# Substitutions in a helical minibinder against an Acidobacteriota FHA domain-containing protein

The target, an FHA domain-containing protein from an Acidobacteriota bacterium, was represented by this sequence: MTTYLFEPFTVDVSAAELRKGDQKIALRPKCFDLLVYLIEHRGKVVSKEQLLEEIWRDVIVDEATVSRTIAALRAALEDDPAAPRYVGTVARRGYKFIGDVGDAAEPAPPEGYALIHGTKEYPLRRGSQVIGRGRDADIPLYTPATSRQHARIDLRGDEIVLTDLDSRHGTFVNGQRISGSVQITAGDQIEIGGERLILWSPSSETSPEPPSIHLPR

The starting design was an 88-residue minibinder: GPEYDKIVIKELVKIGEKILEKVQKGEASREEMKELLKIIKDIYKRLERVKDYDPEFYIEYLIIAYYLFDELIWYAGPLYNEIDEELQ

The site on the target comprised a helical stretch from Glu63 to Ala75, the loop from Asp79 to Ala82, the strands and connecting loop from Thr89 to Tyr95, and the helical residue Lys48. The binder faced it with helix 3. All structures and outcomes below were computational predictions, and none was measured in the laboratory. Each mutant was made from and compared with the template, meaning the best design up to that point.

## L62W

Replacing Leu62 in helix 3 with tryptophan made predicted binding far weaker. The leucine had only grazed target Ala75, yet the mutant could not be placed reliably on the target. The bulky indole may have lacked room at this edge of the interface.

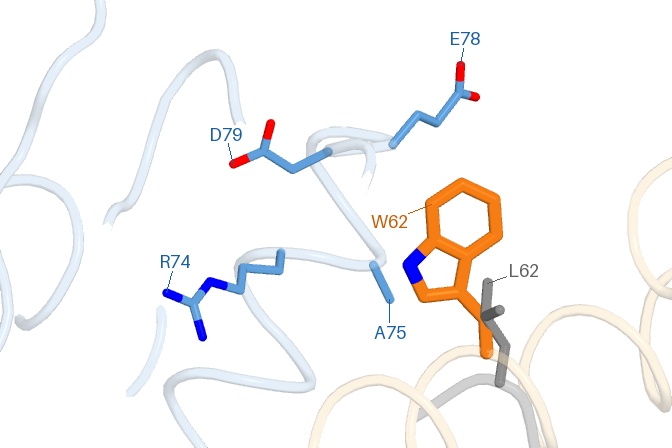
L62W beside target Arg74, Ala75, Glu78 and Asp79, with the old side chain in gray, the new one in orange and target residues in blue. Only one of the repeated predictions is pictured each time, with dashes for its possible hydrogen bonds; a bond that most other predictions lack is treated as absent in the text.

## Y75N

Predicted binding was weaker with asparagine in place of Tyr75 in helix 3. Both residues hydrogen-bonded to target Arg92 through the backbone, so that bond did not explain the difference. The cost may have been indirect, since binder Asp70 lost its packing against target Arg74 and Pro81 while gaining a hydrogen bond to Tyr95.

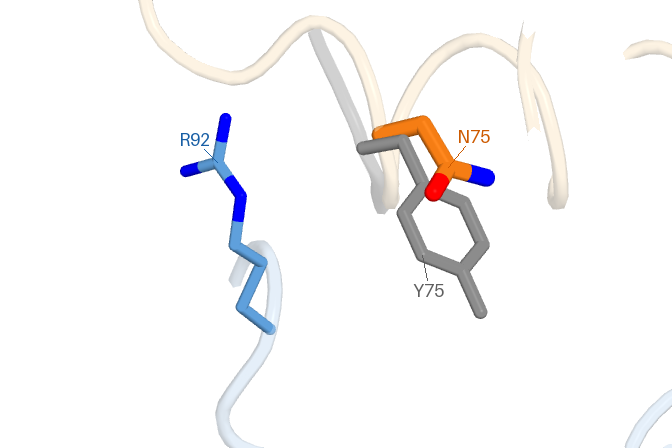
Y75N shown with target Arg92.

## L62F

Phenylalanine at binder position 62 gave far weaker predicted binding. The light contact between leucine and target Ala75 gave way to an uncertain complex. With tryptophan and phenylalanine behaving alike, the position appeared poorly suited to large aromatic rings.

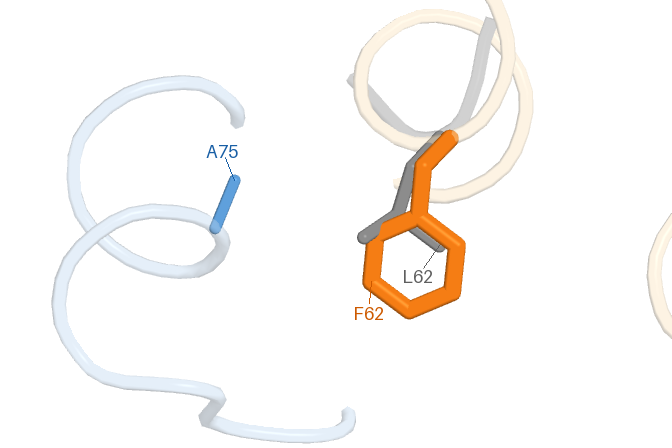
L62F shown with target Ala75.

## I63N/Y67E/W74Q

The helix 3 mutant I63N/Y67E/W74Q was predicted to bind far more weakly. In the template, Ile63 lay against target Ala71, Ala72 and Ala75, and Tyr67 against target Ser67 and Arg68. Binder Trp74 contacted target Lys48, Thr89 and Arg92 through Tyr95. With polar residues at all three positions, no dependable binding mode emerged. Loss of nonpolar surface was a likely cause, although no single substitution could be blamed.

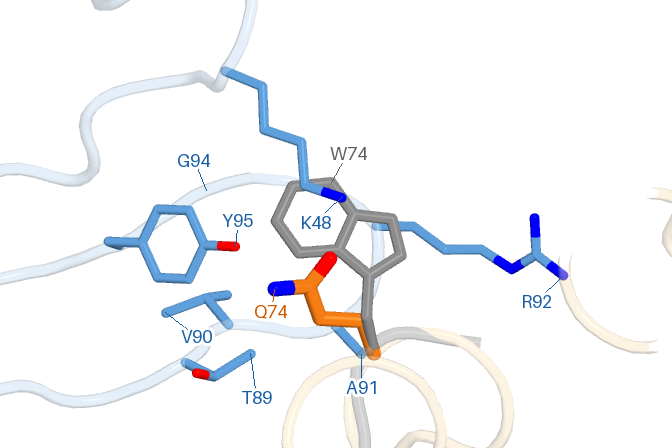
W74Q, with the mutant laid onto the template's pose, among target residues including Lys48, Thr89, Arg92 and Tyr95.

## W74F

Exchanging Trp74 in helix 3 for phenylalanine made predicted binding stronger, and this mutant became the template. The residue kept its packing against target Lys48, Thr89, Arg92 and Arg93 and its main-chain hydrogen bond with Arg92, but no longer reached Gly94 or Tyr95. In helix 2, binder Tyr44 gained a hydrogen bond to target Asp80. The smaller ring may have let the binder settle more comfortably while preserving an aromatic contact.

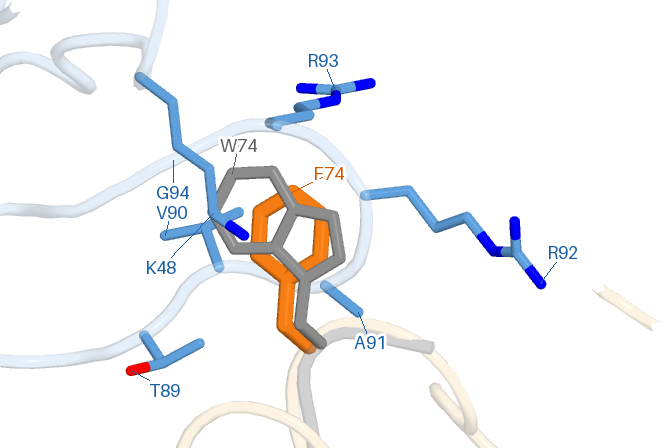
W74F with target Lys48 and Thr89 through Gly94.

## I63L

With leucine replacing Ile63 in helix 3, predicted binding became far weaker. Leucine still met target Ala72 and Ala75 but lost Ala71, and binder Tyr66 lost contact with target Asp79. Because the two side chains are isomers, shape was the likely cause: isoleucine branches nearer the backbone, which may suit a flat patch of alanines.

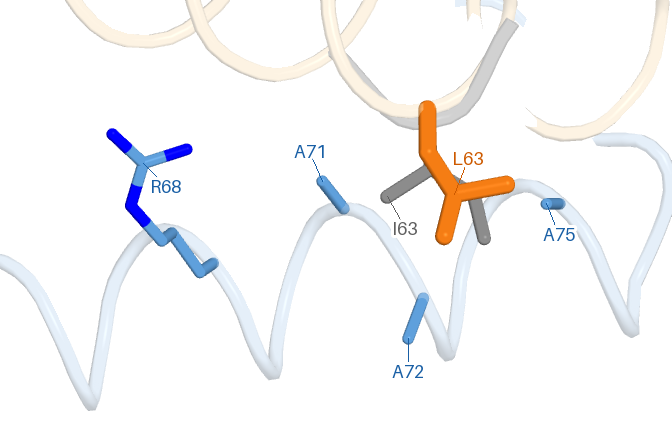
I63L with target Arg68, Ala71, Ala72 and Ala75.

## G16A

G16A, in helix 1, left predicted binding essentially unchanged and was not kept. Neither residue made a persistent contact with the target. Alanine generally favors helices more than glycine does, but no benefit to the interface was apparent.

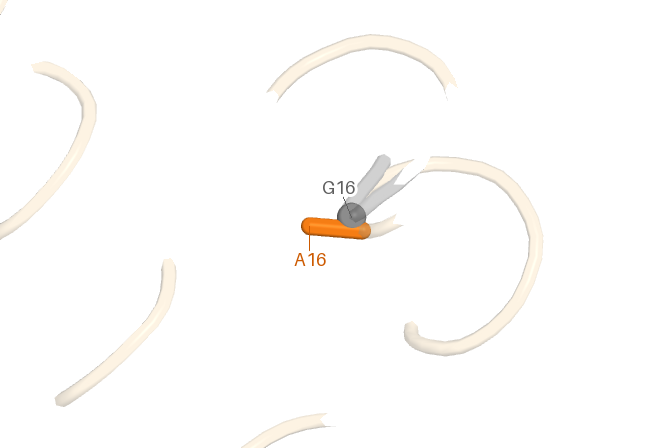
G16A, with no target residue close enough to be drawn.

## D42E

Predicted binding stayed about the same when Asp42 in helix 2 became glutamate, and the template was retained. The substitution preserved the charge and added a methylene group at a position that did not steadily engage the target in either form.

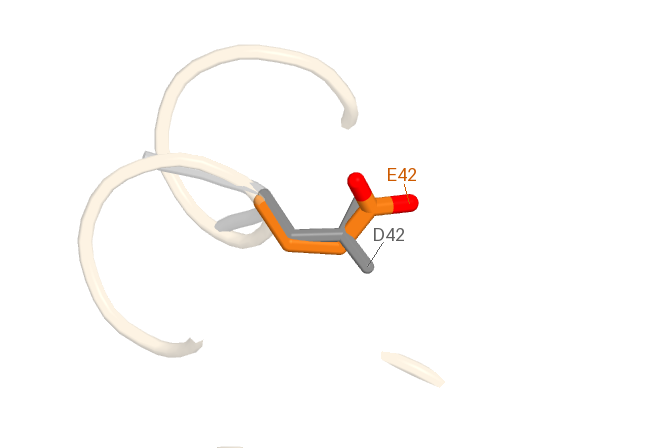
D42E, with no target residue near enough to appear.

## E71Y

Tyrosine in place of Glu71 in helix 3 led to far weaker predicted binding. The glutamate had formed a salt bridge with target Lys48 and a hydrogen bond to Ser67, whereas tyrosine merely rested against Ser67. Binder Tyr44 lost its bond to target Asp80, and binder Asp70 traded contact with target Pro81 for packing and a hydrogen bond with Tyr95. The neutral ring probably could not replace the charge pairing.

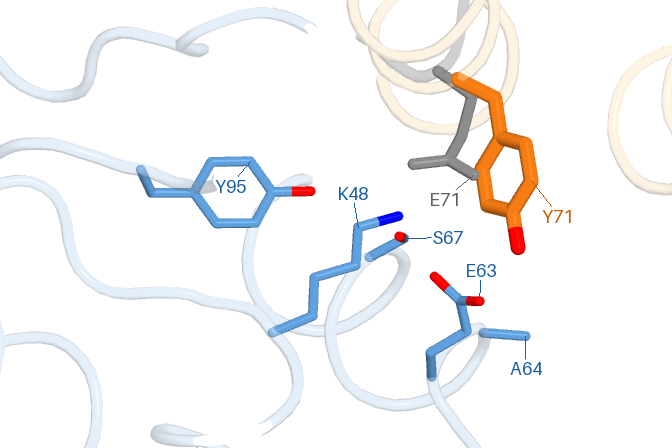
E71Y with target Lys48, Glu63, Ala64, Ser67 and Tyr95.

## Y44K/I63F/D70L

For Y44K/I63F/D70L, spanning helices 2 and 3, predicted binding was far weaker. The mutant had no well-defined placement on the target. It lacked the hydroxyl that had bonded to target Asp80, carried a large ring where isoleucine had fitted the alanine patch, and lost the carboxylate that had formed a salt bridge with target Arg74 and a hydrogen bond to Thr89. These effects could not be separated.

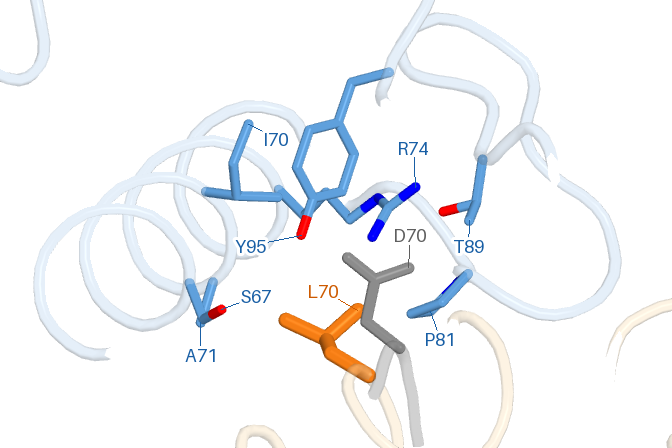
D70L among target residues including Arg74, Pro81, Thr89 and Tyr95.

## F69D/D70W/Y75K

Combining three helix 3 substitutions as F69D/D70W/Y75K made predicted binding far weaker. In the template, Phe69 had lain against target Pro81 and Ala82, Asp70 had paired with target Arg74, and Tyr75 had bonded to target Arg92. The mutant complex was too uncertain for its contacts to be read. Crowding by tryptophan or repulsion between the new lysine and Arg92 was plausible, but neither was isolated.

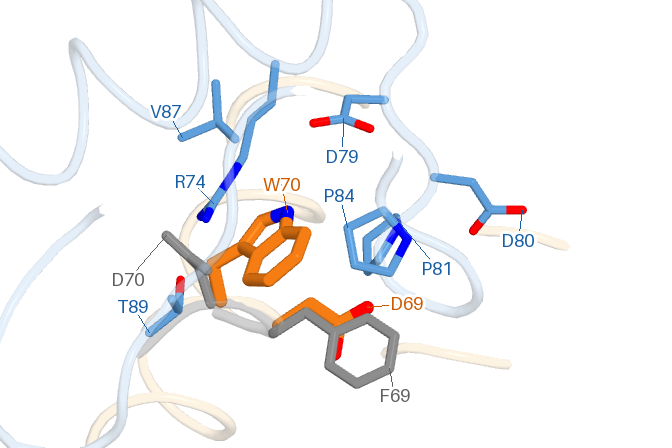
F69D/D70W among target residues including Arg74, Asp80, Pro81 and Thr89.

## F74Y

Changing Phe74 in helix 3 to tyrosine had no clear effect on predicted binding, so phenylalanine stayed. Packing against target Lys48, Thr89, Arg92 and Arg93 persisted, as did the main-chain bond with Arg92. The ring seemed to do the work, with the hydroxyl simply tolerated.

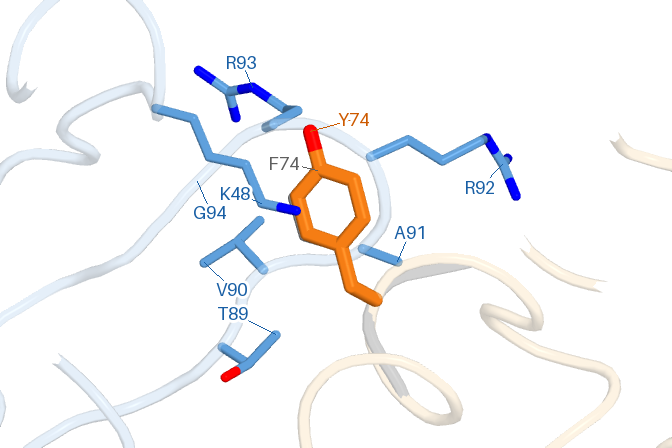
F74Y with target Lys48 and Thr89 through Gly94.

## I63V

The helix 3 mutant I63V was predicted to bind about as well as the template and was not carried forward. Valine kept contact with target Ala71 and Ala72 while giving up Ala75. Set beside leucine, which had lost Ala71, this suggested that β-branching and contact with Ala71 mattered more than reaching Ala75.

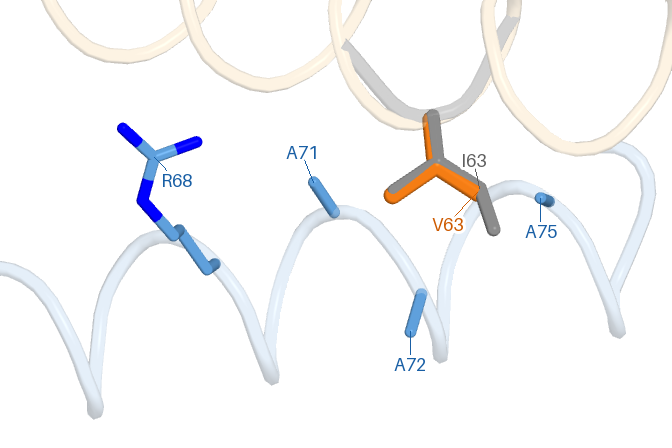
I63V with target Arg68, Ala71, Ala72 and Ala75.

## D70Q/F74R/Y75F

Far weaker predicted binding followed from D70Q/F74R/Y75F in helix 3. Binder Gln70 hydrogen-bonded to target Arg74 in place of the salt bridge, bonded to the backbone of Ser67, and touched Ala71 and Pro81. The arginine at binder position 74 lost the ring's packing and the main-chain bond, and brought a positive charge near target Lys48. Binder Phe75 made no lasting contact.

Elsewhere, binder Glu71 lost its salt bridge and Tyr44 its hydrogen bond, although Leu62 now rested against target Ala75. Disruption around target Lys48 and Arg92 was a likely explanation, but the share of each substitution was unknown.

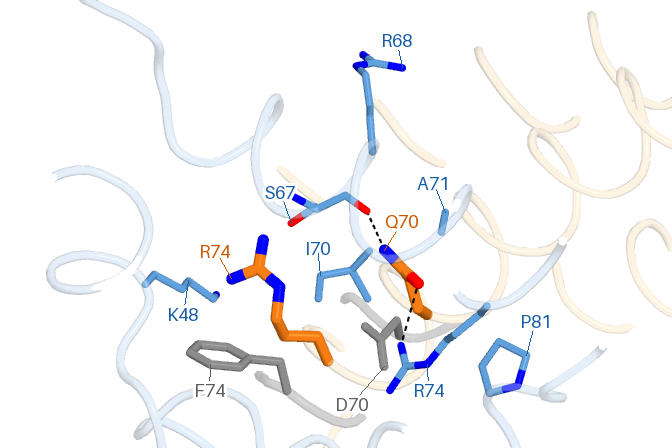
D70Q/F74R among target residues including Lys48, Ser67, Ala71, Arg74 and Pro81.

## Q24L/F69D/D70G

Predicted binding was stronger for Q24L/F69D/D70G, which became the template. Position 24, in helix 1, had no steady contact before or after. In helix 3, Asp69 kept the contact with target Pro81, lost Ala82 and sat near the like-charged Asp80. Binder Gly70 gave up the salt bridge and hydrogen bond of the aspartate and only brushed target Arg74 and Pro81. Binder Tyr44 and Tyr66 both lost contact with target Asp80.

In exchange, binder Ile73 and Tyr80, the latter in helix 4, gained packing against target Ala82, and Phe74 reached target Gly94. Removing the side chain at position 70 may have allowed a closer fit, but no substitution could be credited alone. The result did indicate that the Asp70 salt bridge was dispensable in this combination, and that F69D need not have caused the decline of F69D/D70W/Y75K.

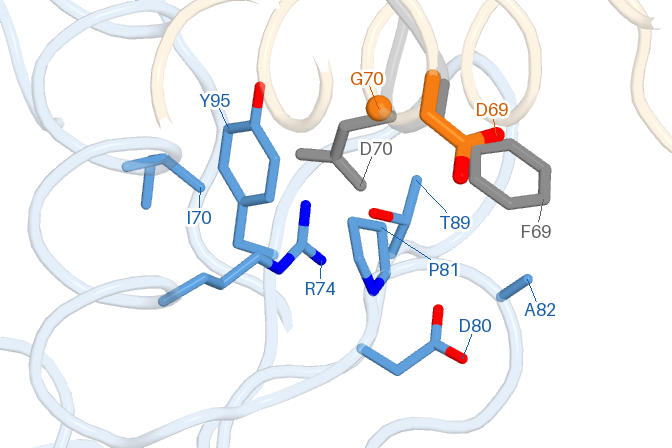
F69D/D70G among target residues including Arg74, Asp80, Pro81, Ala82 and Thr89.

## The resulting design and the preferences of the site

The best design overall carried Q24L/F69D/D70G/W74F. Its interface was modelled with confidence, and its predicted binding was far stronger than that of the starting design.

Its sequence was: GPEYDKIVIKELVKIGEKILEKVLKGEASREEMKELLKIIKDIYKRLERVKDYDPEFYIEYLIIAYYLDGELIFYAGPLYNEIDEELQ

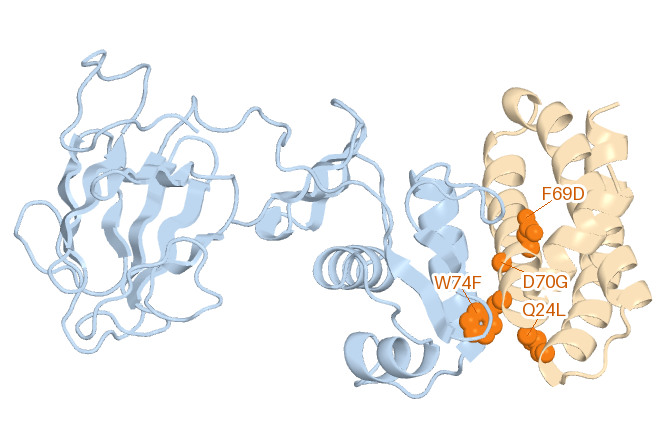
The whole final complex, with the target in pale blue, the binder in pale orange and side chains that differ from the start as orange spheres.

The predictions favored an interface carried by binder helix 3, with a β-branched isoleucine or valine at position 63 against the target's alanine patch, glutamate at 71 to pair with target Lys48, and phenylalanine or tyrosine at 74 beside target Thr89 and Arg92. Tyrosine was preferred to asparagine at 75. Binder Tyr66, Tyr67, Ile73 and Tyr80 supplied further packing, although none was varied alone. Glycine at 70 was favored in company with Asp69 and Leu24, whereas leucine, tryptophan and glutamine there appeared only in combinations with far weaker predicted binding.

The predictions argued against large aromatic rings at binder position 62, leucine at 63 and tyrosine at 71. They also disfavored combinations that made the main packing residues polar or placed a positive charge beside target Lys48.